User: The target is an HEPN domain-containing protein, and the sequence used, which may be one domain of it, is: MTKEADQLLEKAGRAIRAATALLADDDADFAASRAYYAMFYCVQALLIEKGLRFSKHSGAIGAFGAHFAKTGDLDPRYHRWLLDAFDKRQIGDYGIDAVLTQDEVREMIERADILLAETARYLTAPEGD
The binder is a nanobody, and the starting design is: QVQLVEYGGGSVQAGGYLRLSCVASGSNFRYYFMGWYRQAPGKERELVASILLEGSAKYADSVKGRFTISRDNAKNTVYLQMNSLKPEDTAVYYCAASLRYGGSPDYWGQGTQVTVSS

A model of the two together, with the target as the first chain:
């Protein structure tokens, strides 16, 4: 993988650790935002390795779906997890009475950790010659 | 390739504690799903605990609240802290590494014996 993709995966790891700390401090809304961005950095790393760039999150999420989930290169459930995280981040950013529970955000953090691992495996695996 | 070596096994009285460690050789340790498995005589090998890259952990119901898995990515090491040990915890404990989430482990250690006497 390129240096830029590796830096994005490092940043994803830092975002997961930040989300964990924020959730422990009962800051579920902020923790959800960090968990979403961890997943998004993984998506950016994948897209950069394909030479793709997007100005909007929705474009990048759609491209992840088309190029990695639909093809079976990565488990399609990761696209669903990313869409769910995107929606929950919106609730956390704009909801005055945000209803993100500790358990929901803990699940988001776990899913981000899984996506990071699967992304790193995908990008460091030898190509099938 | 990855080699896994377990340390810390031994004999202990019921109610005691042990700390297992697993040292990995090879690159990319920080990207492996790590876990501890055990196999008691006459039984199938079972998952005891697993840990994701940034520390999210899962436990078998039989060890929840008593065992703690952790990892130190800088030292390429995974730990299993075993407290309140019971005779039923007697088994060979194996460190394992998986390249894929939800898949069977790709690399195994040789195992370390844990014996808990009543």
């Amino acid at each position: 993988m390129t240096k830029e993709a590796d830096q994005l995966l490092e940043k994803a790891g830092r975002a997961i650790r930040a989300a964990t700390a924020l959730l422990a401090d009962d800051d579920a809304d902020f923790a959800a935002s960090r968990a979403y961005y961890a997943m998004f950095y993984c998506v950016q790393a994948l897209l950069i390795e394909k030479g793709l760039r997007f100005s909007k999150h929705s474009g990048a999420i759609g491209a992840f779906g088309a190029h990695f989930a639909k093809t079976g290169d990565l488990d399609p459930r990761y696209h669903r997890w990313l869409l769910d995280a995107f929606d929950k981040r919106q609730i956390g950013d704009y909801g005055i009475d945000a209803v993100l529970t500790q358990d929901e955000v803990r699940e988001m953090i776990e899913r981000a950790d899984i996506l990071l691992a699967e992304t790193a495996r995908y990008l460091t695996a030898p190509e099938g010659d | 390739q990855v080699q896994l070596v377990e340390y810390g096994g031994g004999s202990v009285q019921a109610g005691g504690y042990l700390r297992l460690s697993c040292v990995a050789s090879g690159s990319n340790f920080r990207y492996y799903f790590m876990g501890w498995y055990r196999q008691a005589p006459g039984k199938e090998r079972e998952l005891v605990a697993s840990i994701l890259l940034e520390g999210s952990a899962k436990y078998a119901d039989s060890v929840k609240g008593r065992f703690t898995i952790s990892r130190d990515n800088a030292k390429n090491t995974v730990y299993l802290q075993m407290n309140s040990l019971k005779p039923e915890d007697t088994a060979v404990y194996y460190c394992a590494a998986s390249l894929r989430y939800g898949g069977s482990p790709d690399y195994w250690g040789q195992g370390t014996q844990v014996t808990v006497s009543s």
Residues are numbered sequentially along each chain. Structures and binding outcomes alike are computed by a model, not measured in a laboratory. The first design makes one change in CDR2, G55->Y. What does G55 touch, and how does tyrosine compare?

Expert: In the starting design, which is the first baseline, the binder's G55 has only a marginal contact with the target's D113. Swapping it for tyrosine puts a large aromatic side chain where there was none. The result is a poorer predicted binder, so the starting design remains the baseline. The model gives no reliable placement for Y55, so there are no new contacts to read. A likely reason is size: this spot may have little room for a bulky side chain.

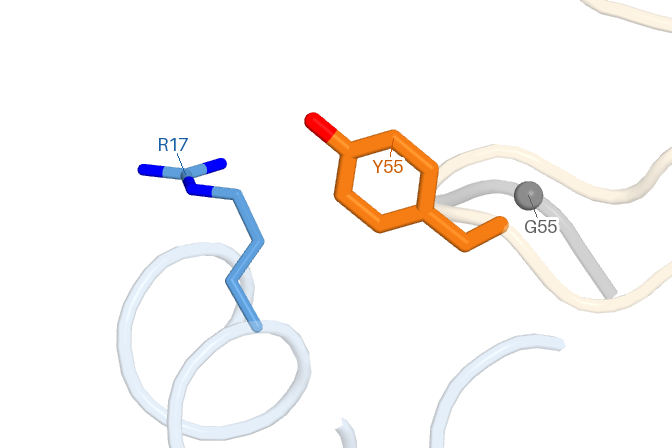
Close-up of G55->Y near the target's R17, with the old side chain in gray, the new one in orange and the target's residues in blue. Throughout, dashed lines are the polar contacts of just the one model drawn; some don't hold up in repeat predictions, and the text doesn't count them.

User: Next door in CDR2, S56->G removes a small polar side chain. What was the serine doing?

Expert: Very little. S56 sits at the edge of the target's E110 and D113, with only slight contact to either. With glycine there, the design is about as good a predicted binder as the baseline, and the baseline does not change. G56 keeps a faint contact with D113 and loses the one with E110. Since the serine contributed so little contact, it is unsurprising that removing its side chain costs little.

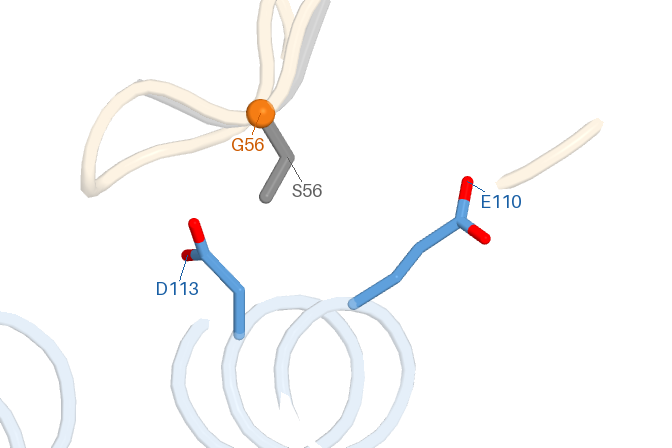
Close-up of S56->G beside the target's E110 and D113.

User: Now CDR3. The change is R100->W, a positive charge exchanged for a large aromatic ring. What surrounds R100?

Expert: R100 lies against the target's R121. That is a mixed situation, because the two side chains touch but both carry positive charge. The tryptophan design is a far poorer predicted binder, and the baseline stays put. W100 has no dependable position in the model, so its contacts can't be described. Relief from the like charges evidently doesn't make up for whatever is lost, and the contacts do not show what that is.

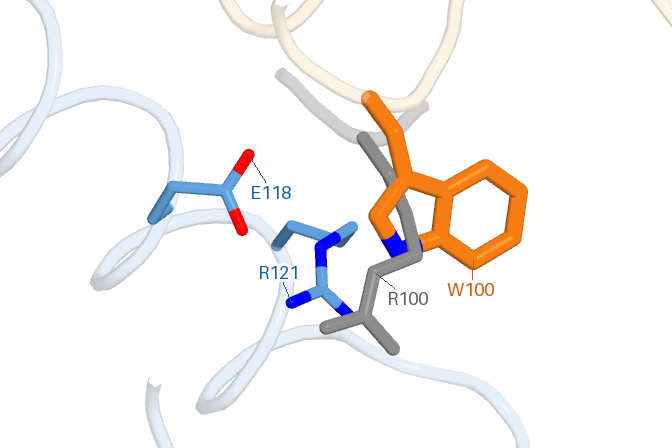
Close-up of R100->W near the target's E118 and R121.

User: Back to CDR2 for L53->S, which trades a greasy side chain for a small polar one. What does L53 contribute?

Expert: L53 makes a backbone hydrogen bond to the target's D113, and its side chain rests on the target's L116 and A117. On paper, serine gives up that greasy contact. The design with S53 is a far better predicted binder, and it becomes the new baseline. S53 keeps the backbone hydrogen bond to D113 and adds a second hydrogen bond to the same residue. Elsewhere, the binder's Y31 now reaches L116 and A117, while R30 comes near the target's R17, a pairing of like charges. The likely reason is that a small polar residue suits D113 and leaves the greasy surface to Y31.

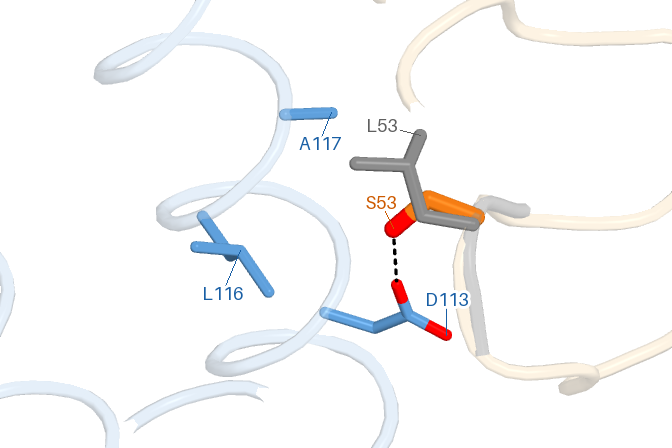
Close-up of L53->S with the target's D113, L116 and A117.

User: The next design carries two changes on that baseline, S56->N in CDR2 and L99->P in CDR3. What do the old residues touch?

Expert: S56 grazes the target's I109, E110 and D113, and L99 has equally light contact with E118 and R121. Together the two changes give a better predicted binder, and both are carried forward in the new baseline. N56 forms a hydrogen bond to D113, and P99 lies more firmly against R121. On the other side of the ledger, G55 loses a backbone hydrogen bond to D113. Asparagine's polar side chain probably helps by engaging the acidic D113, but the changes came as a pair, so neither can be given the credit.

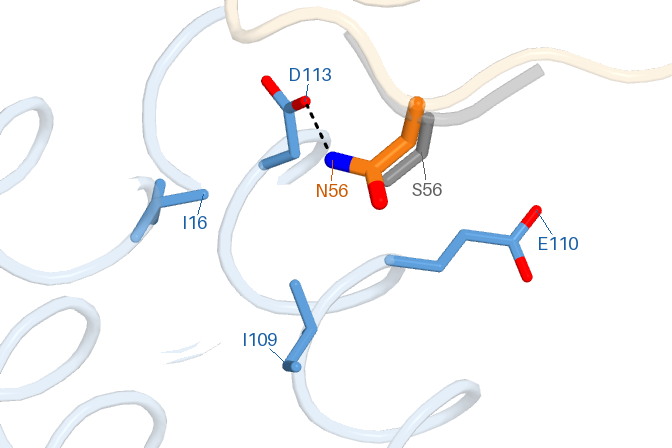
Close-up of S56->N with the target's I16, I109, E110 and D113.

User: Position 56 changes again, this time N56->F. That replaces a polar group with an aromatic ring. What is at stake?

Expert: The hydrogen bond from N56 to the target's D113 is at stake. Even so, the phenylalanine design is a better predicted binder than the baseline and takes its place. F56 spreads over the target's R106, I109, E110 and D113, and its backbone forms a hydrogen bond to D113. G55 regains its own backbone hydrogen bond to D113, although Y101 in CDR3 loses contact with the target's R77. The gain probably comes from size, since a broad ring covers more of this surface than asparagine does.

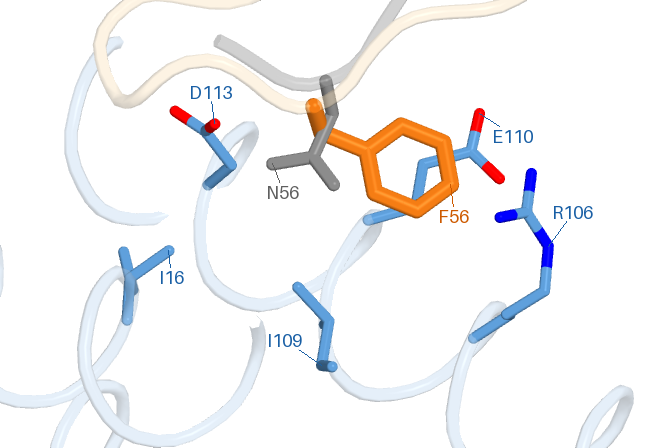
Close-up of N56->F with the target's I16, R106, I109, E110 and D113.

User: In CDR3, Y101->R swaps an aromatic side chain for a long, positively charged one. What does Y101 hold on to?

Expert: Y101 rests on the target's W81, I114 and E118, and its backbone makes a hydrogen bond to E118. Arginine turns this into a far poorer predicted binder, so the design with F56 stays as the baseline. The new contacts are not all bad: R101 forms a salt bridge with the target's E110 and still touches I114, and R30 gains a salt bridge with the target's E10. But the contacts with W81 and E118 are gone, and R101 sits close to R77, another positive charge. Losing the aromatic contact with W81 is a plausible reason, and the new salt bridges don't appear to compensate.

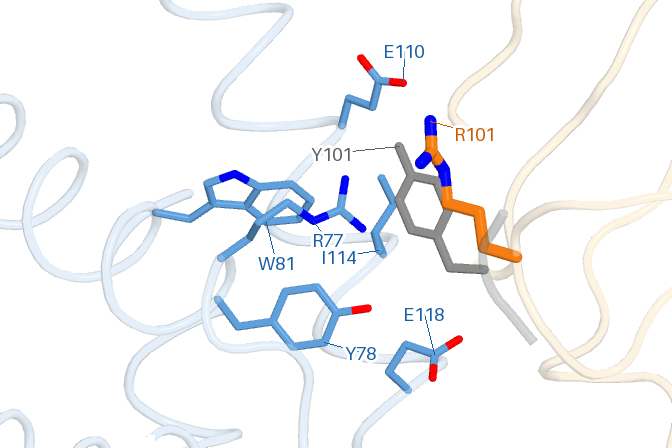
Close-up of Y101->R with the target's R77, Y78, W81, E110, I114 and E118.

User: Position 53 comes up again with S53->W. Can a large aromatic ring do more here than serine?

Expert: The comparison is with S53's two hydrogen bonds to the target's D113, one of them from its backbone. With tryptophan, the design is a far poorer predicted binder and is not carried forward. W53 does lie on the target's L116 and A117, much as the original leucine did, and Y101 regains contact with R77. Both hydrogen bonds to D113 disappear, however, and Y31 loses its contact with L116. The likely explanation is that the bulky ring takes over surface that Y31 was using and gives up the polar link to D113.

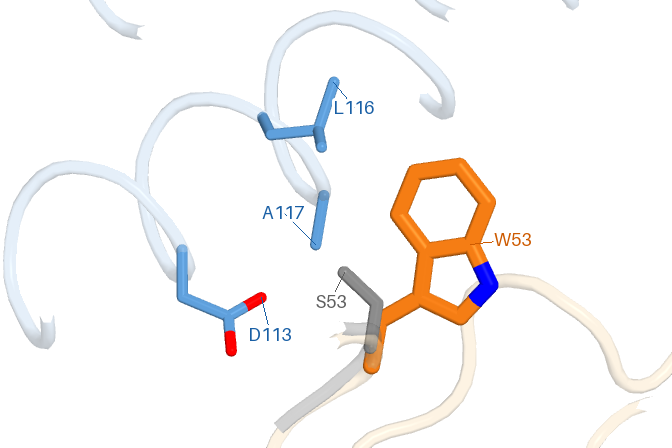
Close-up of S53->W with the target's D113, L116 and A117.

User: Two changes together now, F56->K in CDR2 and R100->V in CDR3. What do the current residues provide?

Expert: F56 covers the target's R106, I109, E110 and D113 and adds a backbone hydrogen bond to D113. R100 lies against R121 despite the shared charge. The double change makes a far poorer predicted binder, leaving the baseline as it was. Neither K56 nor V100 is placed with any confidence. Lysine lacks the aromatic ring and valine is much shorter than arginine, so either loss could matter, and this design can't separate them.

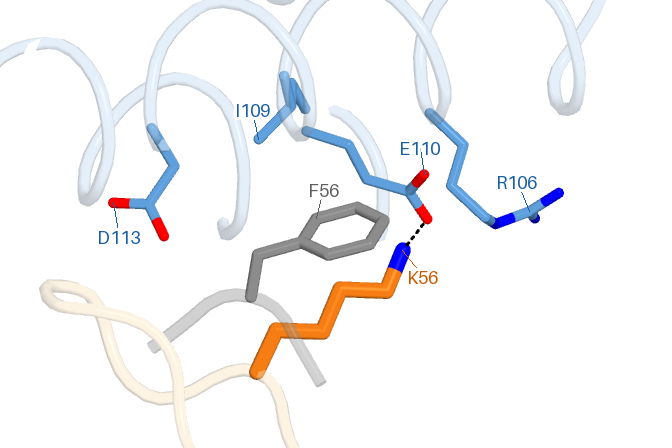
Close-up of F56->K with the target's R106, I109, E110 and D113.

User: Another pair is Y31->S in CDR1 with E54->D in CDR2. The second keeps the charge and shortens the side chain. What do Y31 and E54 touch?

Expert: Y31 rests on the target's L116, A117 and A120, a greasy patch. E54 is busier: it contacts G13, I16, D113 and L116, forms a salt bridge with the target's R17, and makes a backbone hydrogen bond to D113. This design, too, is a far poorer predicted binder, and the baseline holds. The model can't place either new residue reliably. Serine is too small to cover what tyrosine covered, and aspartate is shorter than glutamate, so either change may be responsible.

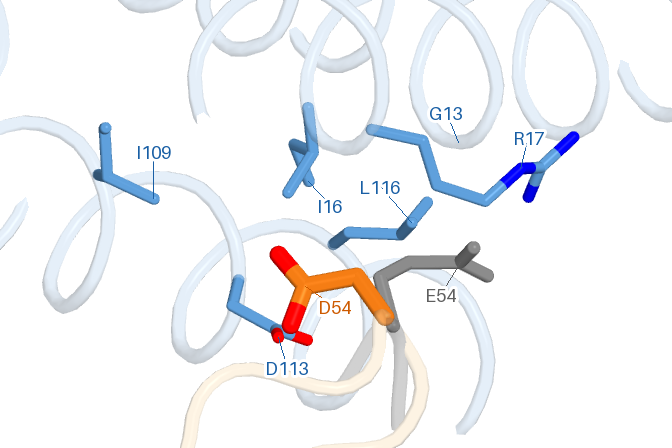
Close-up of E54->D, laid onto the earlier design's pose, with the target's G13, I16, R17, I109, D113 and L116.

User: What about R30->P in CDR1 together with L52->G in CDR2?

Expert: R30 is near the target's R17, like charge facing like charge, so its value is not obvious. L52 makes greasy contact with I114 and also touches E110 and D113. Making both changes yields a far poorer predicted binder, and the baseline is kept. No trustworthy position emerges for P30 or G52. Glycine has no side chain to replace leucine's contacts, which is a likely part of the loss, but the share due to R30 remains unknown.

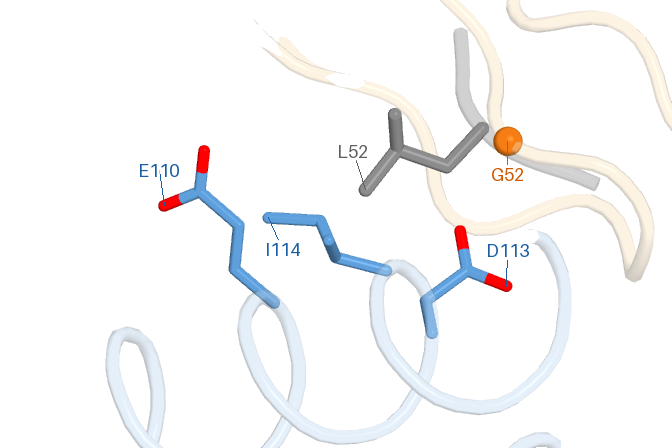
Close-up of L52->G with the target's E110, D113 and I114.

User: Next is E54->H with F56->Y, both in CDR2. The second change keeps an aromatic ring. How does the pair fare?

Expert: E54 brings its salt bridge with the target's R17, and F56 its broad contact with R106, I109, E110 and D113. Each also has a backbone hydrogen bond to D113. Changed together, they leave a far poorer predicted binder, so neither is adopted. H54 and Y56 both lack a confident placement. Histidine does not carry glutamate's negative charge, so losing the partner for R17 is a reasonable suspect. Whether tyrosine at 56 would be acceptable alone is not shown.

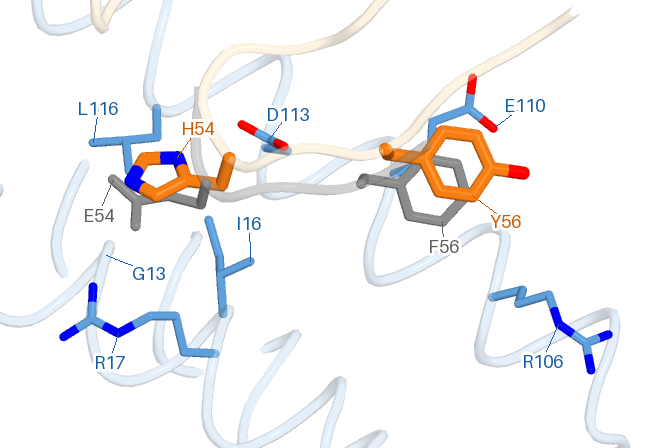
Close-up of E54->H/F56->Y with the target's G13, I16, R17, R106, E110, D113 and L116.

User: L52 now changes alone, to lysine. With E110 and D113 nearby, could a positive charge find partners?

Expert: It is a fair idea, since L52 touches both of those acidic residues as well as I114. Yet L52->K is a far poorer predicted binder, and the baseline keeps its leucine. K52 has no settled position in the model, so no salt bridge can be claimed. The probable cost is placing a charged side chain where leucine made greasy contact with I114.

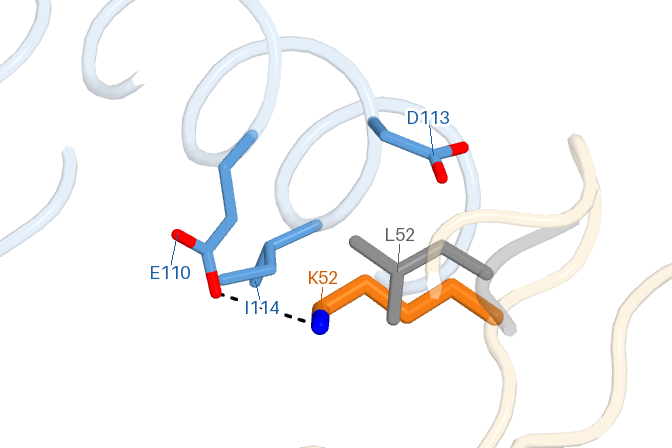
Close-up of L52->K with the target's E110, D113 and I114.

User: And L52->N, which is polar but uncharged and closer to leucine in size?

Expert: The contacts at risk are the same: the target's E110, D113 and I114. Asparagine also gives a far poorer predicted binder, and the baseline is unchanged. Again the new residue is not placed reliably. Because this design has no added charge, polarity alone seems enough to spoil the position, which fits a need for a greasy side chain.

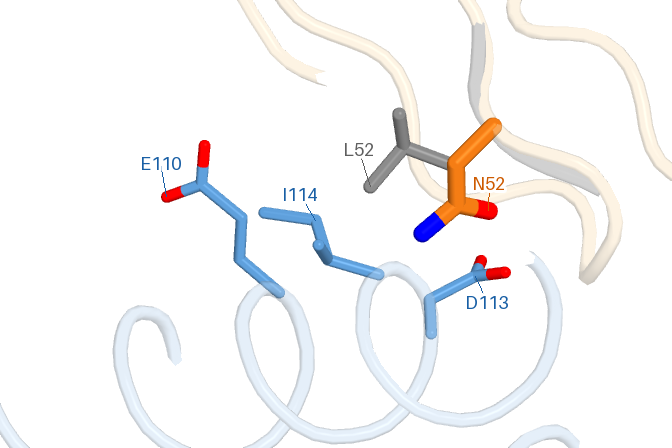
Close-up of L52->N, laid onto the earlier design's pose, with the target's E110, D113 and I114.

User: In CDR1, Y31->E is tried by itself. What does a negative charge do there?

Expert: Y31 covers the target's L116, A117 and A120, none of them charged. The glutamate design is a far poorer predicted binder, and Y31 stays in the baseline. E31 can't be positioned with confidence. The likely reason is that a charged side chain is a bad match for this greasy patch, and it also lacks tyrosine's aromatic ring.

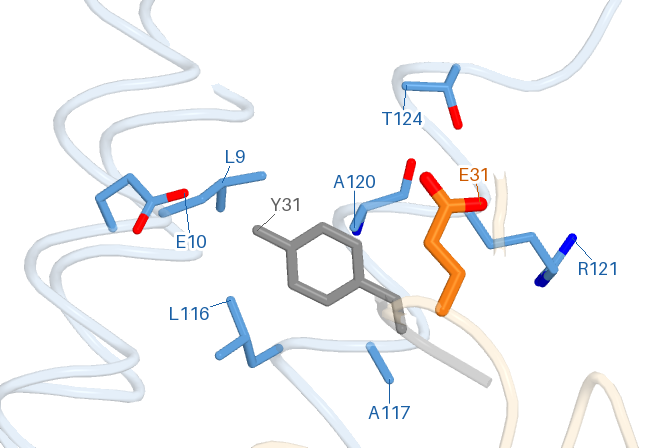
Close-up of Y31->E, laid onto the earlier design's pose, with the target's L9, E10, L116, A117, A120, R121 and T124.

User: Another pair follows: G55->L in CDR2 and R100->E in CDR3. Glutamate would put a negative charge opposite R121. What happens?

Expert: G55 now offers a backbone hydrogen bond to the target's D113, and R100 still lies against R121. With both changed, the design is a far poorer predicted binder, and the baseline survives. Neither L55 nor E100 has a dependable placement, so the hoped-for attraction between E100 and R121 can't be confirmed. A larger side chain at 55 may again be a problem, as with tyrosine, but this pair does not show which change does the damage.

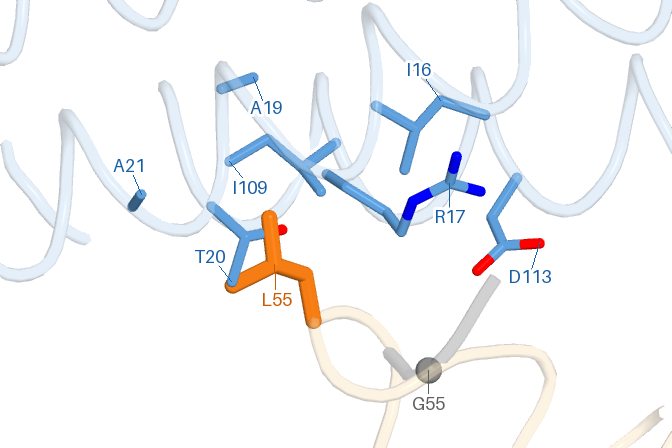
Close-up of G55->L, laid onto the earlier design's pose, with the target's I16, R17, A19, T20, A21, I109 and D113.

User: Consider E54->Y alone. It removes the charge but offers a large ring. Does the ring make up for it?

Expert: E54 has the salt bridge with the target's R17, contacts with G13, I16, D113 and L116, and a backbone hydrogen bond to D113. Tyrosine makes a far poorer predicted binder, and E54 is retained. This time the model does show the new contacts: Y54 keeps all of those neighbors, adds A117 and preserves the backbone hydrogen bond. What it lacks is the salt bridge, and Y31 loses its contacts with L116 and A117. The missing negative charge is therefore the likeliest reason.

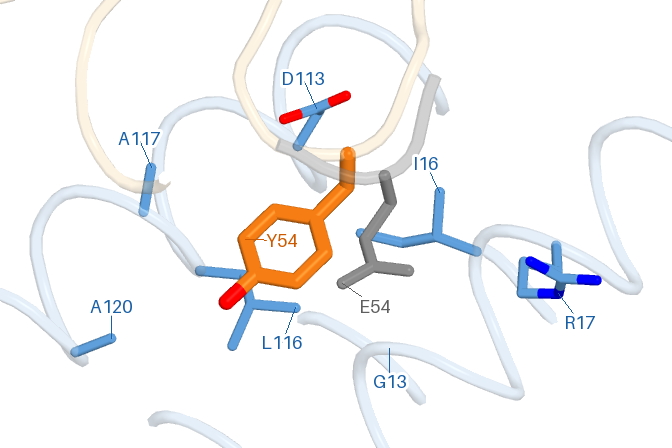
Close-up of E54->Y with the target's G13, I16, R17, D113, L116, A117 and A120.

User: Which design stands at the end of the series, and how does it differ from the start?

Expert: The best is the design that took on F56. It differs from the starting nanobody by L53->S, S56->F and L99->P, and it is a far better predicted binder than the start. Its sequence is: QVQLVEYGGGSVQAGGYLRLSCVASGSNFRYYFMGWYRQAPGKERELVASILSEGFAKYADSVKGRFTISRDNAKNTVYLQMNSLKPEDTAVYYCAASPRYGGSPDYWGQGTQVTVSS

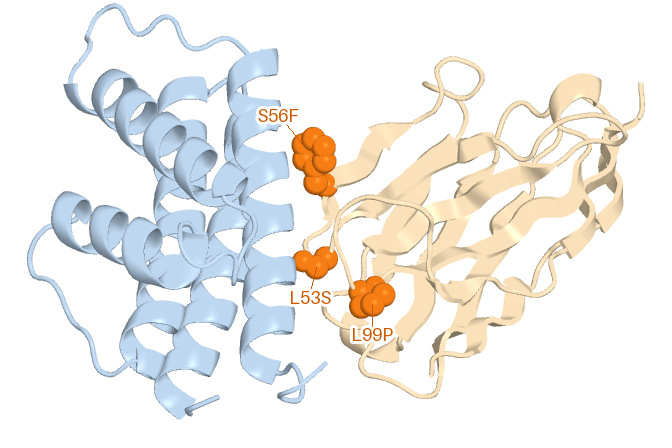
The whole final complex, with the target in pale blue, the binder in pale orange and the side chains that differ from the start as orange spheres.

User: What does this target want from a binder, then?

Expert: The predictions favor a CDR2 built around the target's D113. Position 53 should be small and polar: serine is far ahead of both leucine and tryptophan, even though those two cover more greasy surface. Position 52 should stay greasy, because lysine and asparagine each fail alone and glycine fares no better in a pair. Position 54 needs a negative charge for R17. Tyrosine keeps the surrounding contacts and still loses badly, while the aspartate and histidine results are blurred by second changes.

At 56, a broad phenylalanine is favored over asparagine, and serine and glycine are about equal in the original setting. Lysine and tyrosine were tried there only alongside other changes. Glycine is the safer choice at 55, as tyrosine is poorer alone and leucine was part of a failed pair.

In CDR1, Y31 should remain a large aromatic residue over L116, A117 and A120, and a charge there is best avoided. In CDR3, Y101 should stay aromatic near W81, I114 and E118. R100 is also worth keeping: tryptophan fails alone, and valine and glutamate fail in pairs, though its closeness to R121 leaves the reason unclear.

Some questions stay open. P99 was tested only together with N56, and R30 was changed only together with L52. F33, which rests on I114 and A117, and K58, which forms a salt bridge with E110, were never varied, so their contacts suggest a role that no change has tested.